Scientist: The target is a bacterial DUF5615 domain-containing protein: MQLLFDHNLSHCLMKTLADTYPSSNHLYLMKLDQVSDNIVWEIAKKQNYIIVTKDSDFNELLMIRGFPPKVIWIRSGNCSTKTIETLLRKNYEVIRSFAKDKSIGLLALC

The starting antibody Fv, with its heavy and light chains each numbered sequentially, is: VH: QVQLQQSRAELARPGASVKMSCKASGYIYTYFLDQWVKQRPGQALEWIGYIDHDIGRTKNNQKFKDKATLTADKSSSTAYMQLSSLTSDDSAVYYCARFHFGISYWGQGTTLTVSS VL: DIVLTQSPAILSVTPGDSVSLSCRASQSLINVIHWYQQRSHESPRLLITYASRLQSGIPSRFSGNGSGTDFTLNINSVETEDFGMYFCQQGFSIPLTFGGGTKLEIK

Computed backbone of the complex, before any changes:
């Protein structure tokens, strides 16, 4: 499974989570941080990413179009990058199961 | 077993407002959009809009922007739609619905009759 | 707004006939189209999602196909309980839109 971090998350997460999520990328590094959500959605679909974000912008697309791509929604509010790193690391097995589940497209983490 | 229970039929006069409800039970998912749909007799379904029950965001079809106001109460699992400045064109059956990745849940409909 | 055009408006058949109902979109939906049945005085009943995925509890005589802009609902060997209205609905973009419907009626 591959994670795609939205621009509202630090790209440092790719480095600090490289042992756990080695195939992850970030919208800024893909030069997609200034394109529409529709374009990001289609790229994530085609390249088999799971979108990771702190806001609800992709939730509408998910609920009307369905998955793929799936979305991980970080609901921990104003928290440090370290807190987000810990959350993703702690929930690795839940995220791994989520990625394989054919009936669920949204995972909310808090 | 999921159930969307809508409020009773309404009879109203032109110019009035009505507020109808949609209460969910048996729904296990924590994130959903409560959607509203209008159907006049013998006519196609029209999408009115949705409310995101979690964060309170609403999106309305532009056609209904000044007609329908969508609200929700998290604690009671109930969505509401208020229709204002009623005319005879507002006489219809109104459905609430939820969609979950290829599954749909529909309320039984609330009939609104607007007559002078 | 995405316009969905259904044809024919009315389809008169005898039980046992096989039929196809058309839905054409004003732009590509990829496969994000859903088919509903509605009997008199009832809520819509979902038959097919994502163009071709049959819903649990729906008889296998129902099927769907198509992609892009042209979609078809098929009913193989119509039964008496199948008469009523059929709608397509796109889930590709807001505002969500429905087709005008096809009335399936007894000949």

All structures and binding effects here are computed, not measured.

What happens with D to G at heavy position 54? That CDR-H2 aspartate forms a salt bridge with target R75.

Colleague: The variant ranks far lower than the starting design, which remains the parent. No reliable bound pose emerges. Glycine removes the charge and may loosen the loop, but without a pose the cause is uncertain.

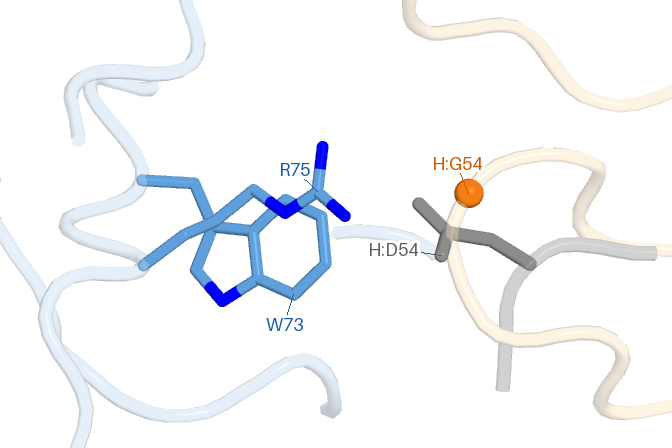
Heavy D to G at position 54 near target W73 and R75, with the old side chain gray, the new orange and target residues blue. Only one of the repeated predictions is pictured each time, with dashes for its possible hydrogen bonds; the text follows the consensus of the predictions, so the two can differ.

Scientist: And Y to F at heavy position 31, in CDR-H1? The tyrosine lies against target N59, M63, W73 and L106.

Colleague: That is predicted to weaken binding greatly, and the model cannot place the antibody with confidence. Only a hydroxyl is removed, and it has no apparent hydrogen bond to the target, so the contacts don't explain the drop.

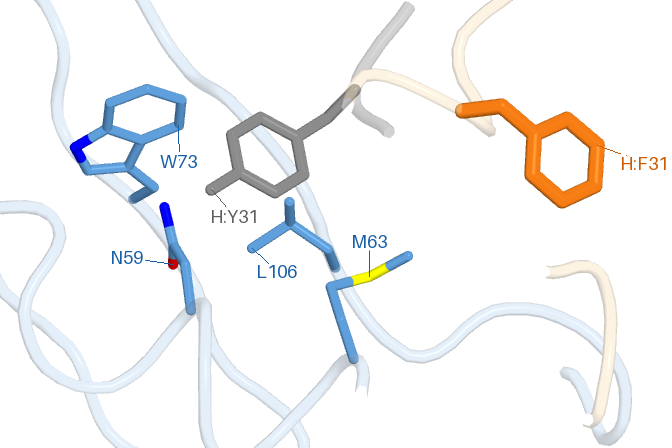
Heavy Y to F at position 31, overlaid on the parent's pose, with target N59, M63, W73 and L106.

Scientist: What about F to L at heavy position 99 with G to V at light position 91? Both sit in CDR3 loops, the phenylalanine grazing target M63 and the glycine grazing target I64 and R65.

Colleague: This variant ranks higher and becomes the parent. Heavy L99 settles against target M63 and I64, while light V91 meets I64 and hydrogen-bonds to R65 through its own backbone. Heavy R57 also trades a bond to the backbone of target S56 for a salt bridge with target E60. A closer fit around the hydrophobic part of this target helix probably helps, though neither mutation can be credited alone.

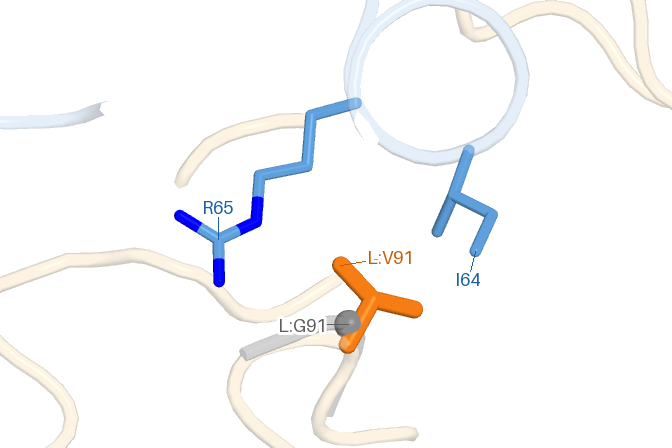
Light G to V at position 91, with the old binder overlaid on the new pose, beside target I64 and R65.

Scientist: Take G to P at heavy position 102, in CDR-H3. The glycine makes a backbone-to-backbone hydrogen bond with target M63.

Colleague: Proline ranks lower. It holds no lasting contact, and neighboring heavy F101 loses its packing on target L62, M63 and I104. Proline has no amide hydrogen to donate and restricts the backbone, so it probably reshapes the loop.

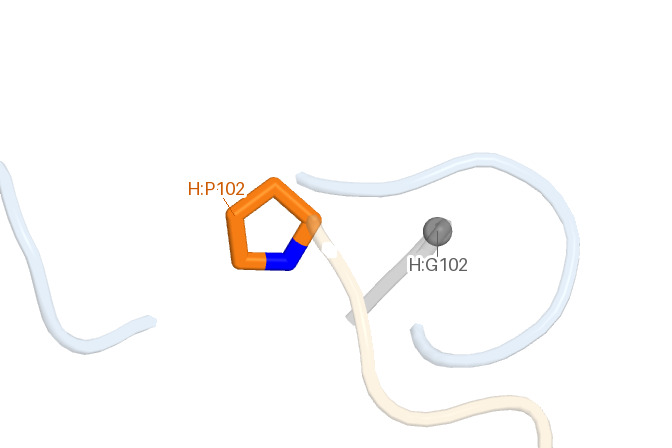
Heavy G to P at position 102, with the old binder overlaid on the new pose.

Scientist: How does S to D at light position 93 fare? That CDR-L3 serine only brushes target N38.

Colleague: It is predicted to strengthen binding, so it joins the two earlier mutations in the parent. Light D93 hydrogen-bonds to target N38. The carboxylate reaches farther than serine's hydroxyl and is a good acceptor for the asparagine amide, which likely explains the gain.

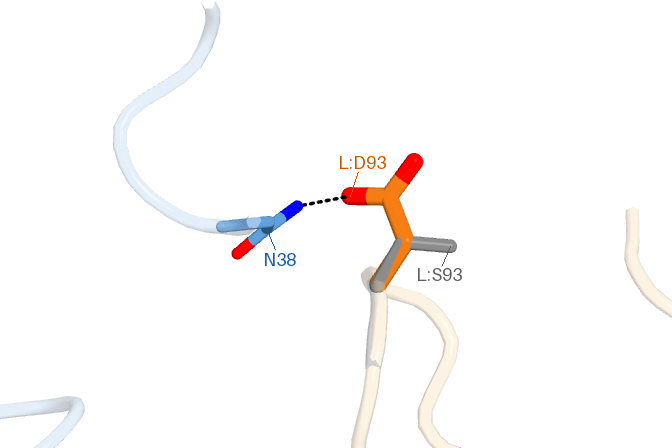
Light S to D at position 93 beside target N38.

Scientist: Suppose V to R at light position 32 comes with Y to H at light position 50. The valine contacts target E42 and R65. The tyrosine hydrogen-bonds to target W41 and E42 and rests against E42, K45 and R65.

Colleague: The ranking is about level, and the parent stays. Light R32 gains a salt bridge with target E42 but sits near the like charges of K45 and R65. Light H50 bonds to the backbone of target R65, giving up the tyrosine's hydrogen bonds. Gains and losses may cancel on this patch of mixed charge.

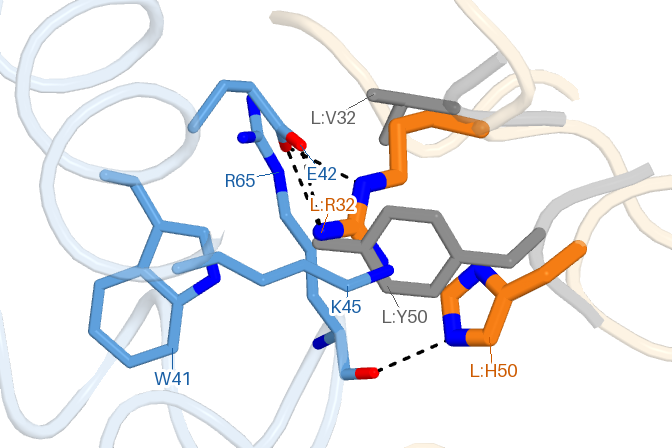
Light V to R at position 32 and Y to H at position 50, with target W41, E42, K45 and R65.

Scientist: Consider G to R at heavy position 102 together with D to R at light position 93. The old residues hydrogen-bond to target M63 and N38, respectively.

Colleague: Together they rank far lower. Heavy R102 keeps the backbone bond and leans on target R65 and G66, while light R93 scarcely reaches target N38. Losing that hydrogen bond and bringing positive charge beside target R65 could both contribute.

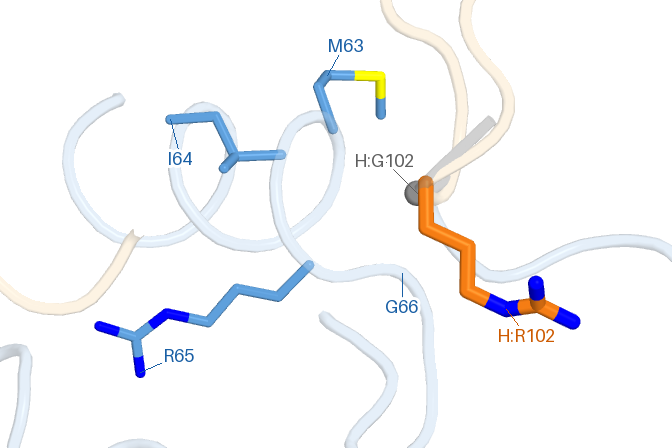
Heavy G to R at position 102 near target M63, I64, R65 and G66.

Scientist: What of L to F at heavy position 33 plus I to F at light position 30? The leucine sits against target E60, M63 and I64, and the isoleucine against target E42.

Colleague: Predicted binding is much weaker. Light F30 still touches target E42, and heavy F33 keeps E60 and M63 but loses I64. Heavy I55 also leaves target W73. A rigid ring may fit poorly against the helix where leucine did, though either mutation could be responsible.

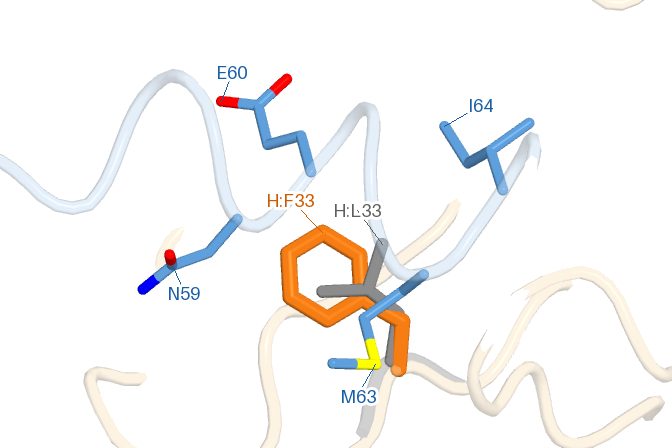
Heavy L to F at position 33 with target N59, E60, M63 and I64.

Scientist: And G to N at heavy position 102, where glycine bonds to the backbone of target M63?

Colleague: Asparagine ranks lower. It preserves that bond, adds another to the backbone of target R65, and contacts R65 and G66. The extra contacts don't account for the loss; perhaps the loop needs glycine's compactness or backbone freedom.

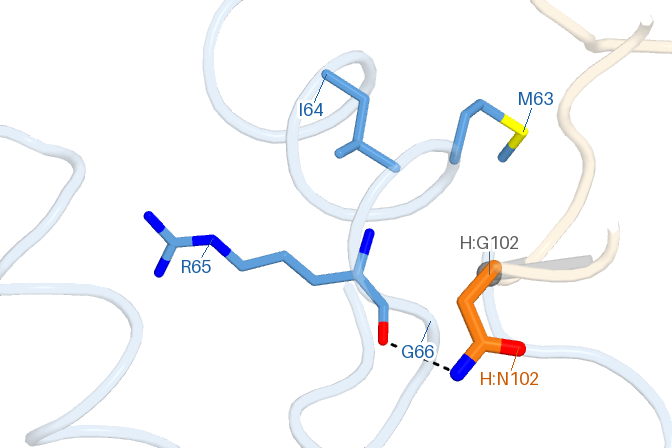
Heavy G to N at position 102 near target M63, I64, R65 and G66.

Scientist: What does D to G at heavy position 54 do in the current parent? The aspartate still pairs with target R75.

Colleague: This time the ranking hardly moves, and the parent is kept. The glycine has no stable target contact, while heavy D52 picks up packing on target E60 and heavy I55 on target S56. The salt bridge is apparently dispensable here, perhaps because the retained mutations secure the pose elsewhere.

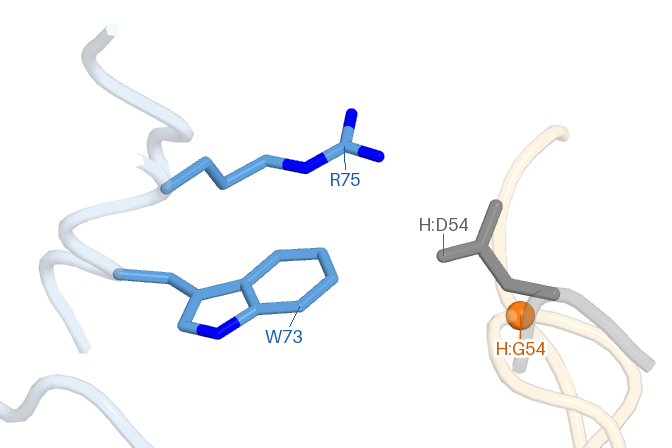
Heavy D to G at position 54 near target W73 and R75.

Scientist: How about L to V at heavy position 99? In this parent, the leucine only lightly touches target M63 and I64.

Colleague: The mutation is predicted to weaken binding. Heavy V99 packs against target I64 but not M63, and heavy I55 loses target W73. A shorter side chain that branches next to the backbone may support CDR-H3 less well, though the contacts leave that unsettled.

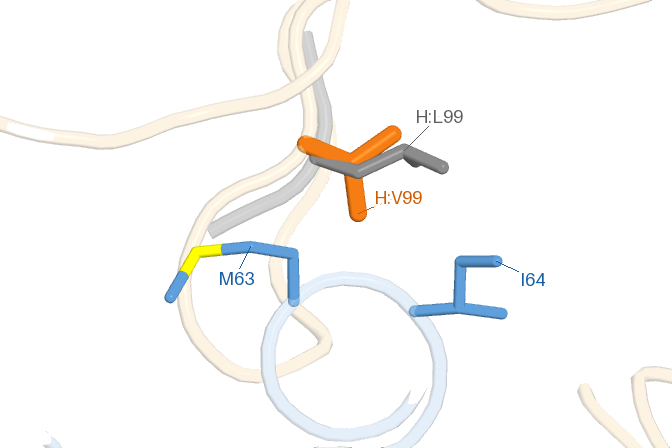
Heavy L to V at position 99 beside target M63 and I64.

Scientist: Take F to Y at heavy position 101. That CDR-H3 ring nestles among target L62, M63, F67, I104, G105 and L106.

Colleague: Predicted binding is essentially unchanged, so phenylalanine stays. Tyrosine keeps most of the packing and hydrogen-bonds to the backbone of target G105 and L106. Those bonds may merely repay the cost of taking a hydroxyl out of water.

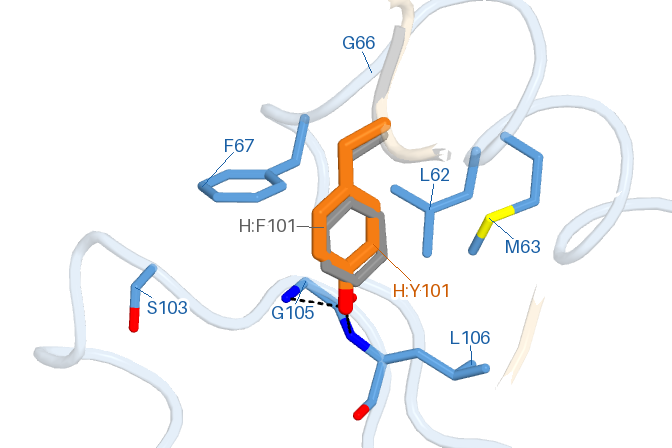
Heavy F to Y at position 101 with target L62, M63, G66, F67, S103, G105 and L106.

Scientist: What about G to R at heavy position 102 on its own, again replacing the glycine bonded to target M63?

Colleague: It ranks lower. The backbone bond survives and the arginine meets target R65, but light H34 loses its hydrogen bond to the backbone of target I64, and light Y50 its bond to target W41. Every replacement tried here does worse, suggesting a need for glycine's size or flexibility. The steeper fall of the earlier pair suggests that light R93 carried its own cost.

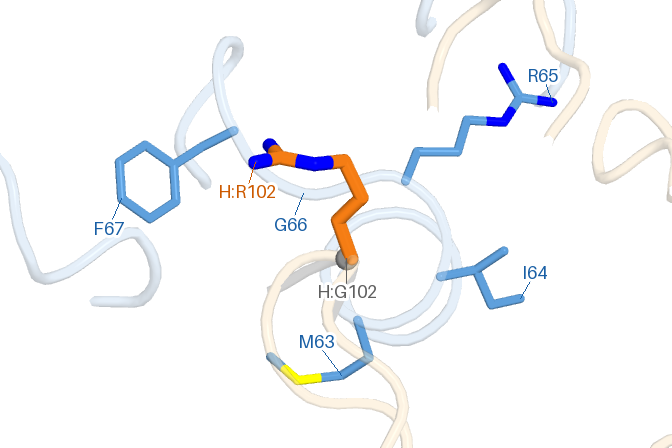
Heavy G to R at position 102 near target M63, I64, R65, G66 and F67.

Scientist: And F to R at heavy position 101, the ring lying between target L62, M63 and F67 and the stretch from I104 to L106?

Colleague: That variant ranks far lower. Arginine hydrogen-bonds to the backbone of target M63 and S103, but the ring's packing is gone. Since tyrosine is tolerated, this largely hydrophobic pocket seems to want an aromatic ring and to suit a charge poorly.

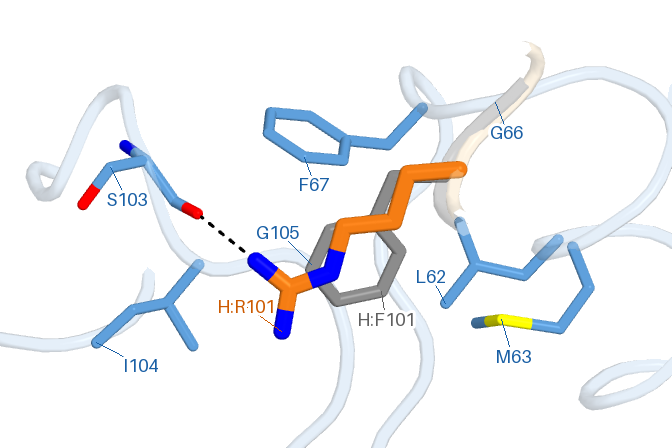
Heavy F to R at position 101 with target L62, M63, G66, F67, S103, I104 and G105.

Scientist: Suppose K to R at heavy position 59 accompanies I to Y at light position 30. The lysine forms a salt bridge with target E60, and the isoleucine contacts target E42.

Colleague: The pair ranks about even with the parent and isn't carried forward. Heavy R59 bridges to both target D57 and E60, light Y30 still contacts target E42, and heavy I55 loses target W73. Heavy R57 already pairs with those acids in the parent, so another bridge may add little.

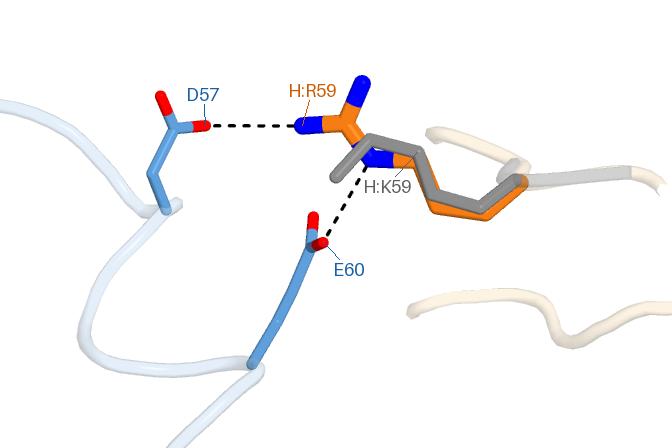
Heavy K to R at position 59 with target D57 and E60.

Scientist: What happens with D to S at heavy position 54, the partner of target R75?

Colleague: There is no appreciable change in rank, and the aspartate stays. Serine loses the salt bridge and just grazes target W73. As with glycine, this parent seems able to do without that charge pair.

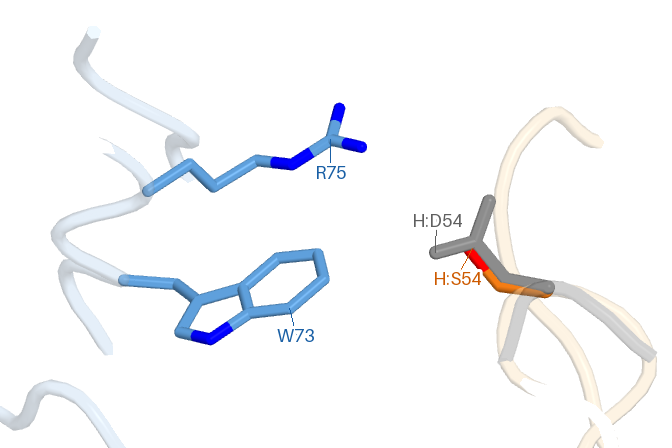
Heavy D to S at position 54 near target W73 and R75.

Scientist: Which design comes out best overall?

Colleague: The parent carrying heavy L99, light V91 and light D93. It ranks far higher than the start and has a confidently modelled interface. Its sequence is: VH: QVQLQQSRAELARPGASVKMSCKASGYIYTYFLDQWVKQRPGQALEWIGYIDHDIGRTKNNQKFKDKATLTADKSSSTAYMQLSSLTSDDSAVYYCARLHFGISYWGQGTTLTVSS VL: DIVLTQSPAILSVTPGDSVSLSCRASQSLINVIHWYQQRSHESPRLLITYASRLQSGIPSRFSGNGSGTDFTLNINSVETEDFGMYFCQQVFDIPLTFGGGTKLEIK

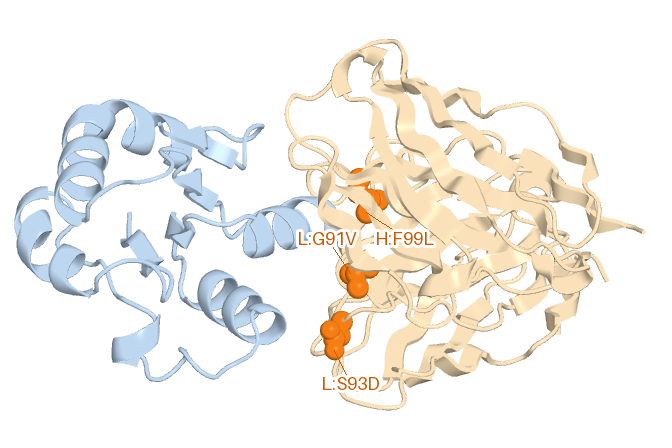
The final complex, with the target pale blue, the binder pale orange and side chains that differ from the start as orange spheres.

Scientist: So what does this target want from a binder?

Colleague: The predictions favor a close hydrophobic fit around target M63 and I64, with leucine at heavy positions 33 and 99 and valine at light position 91, though only position 99 is varied alone. They favor phenylalanine or tyrosine at heavy position 101, in the pocket by target L62, F67 and I104, followed by glycine at heavy position 102. Heavy Y31 is best kept, although its hydroxyl's role is unexplained.

Around that core, they favor an acceptor such as aspartate at light position 93 for target N38. The best design also keeps positive side chains at heavy positions 57 and 59 facing target D57 and E60, and light Y50 against target W41 and E42. Heavy position 54 tolerates small neutral residues in the improved design, but glycine there fares badly in the starting one.

The predictions argue against arginine at heavy position 101, replacing heavy G102, shortening heavy L99 to valine, or putting phenylalanine at both heavy position 33 and light position 30. Extra hydrogen bonds and salt bridges often bring no predicted gain, and they don't make up for lost packing in the pocket.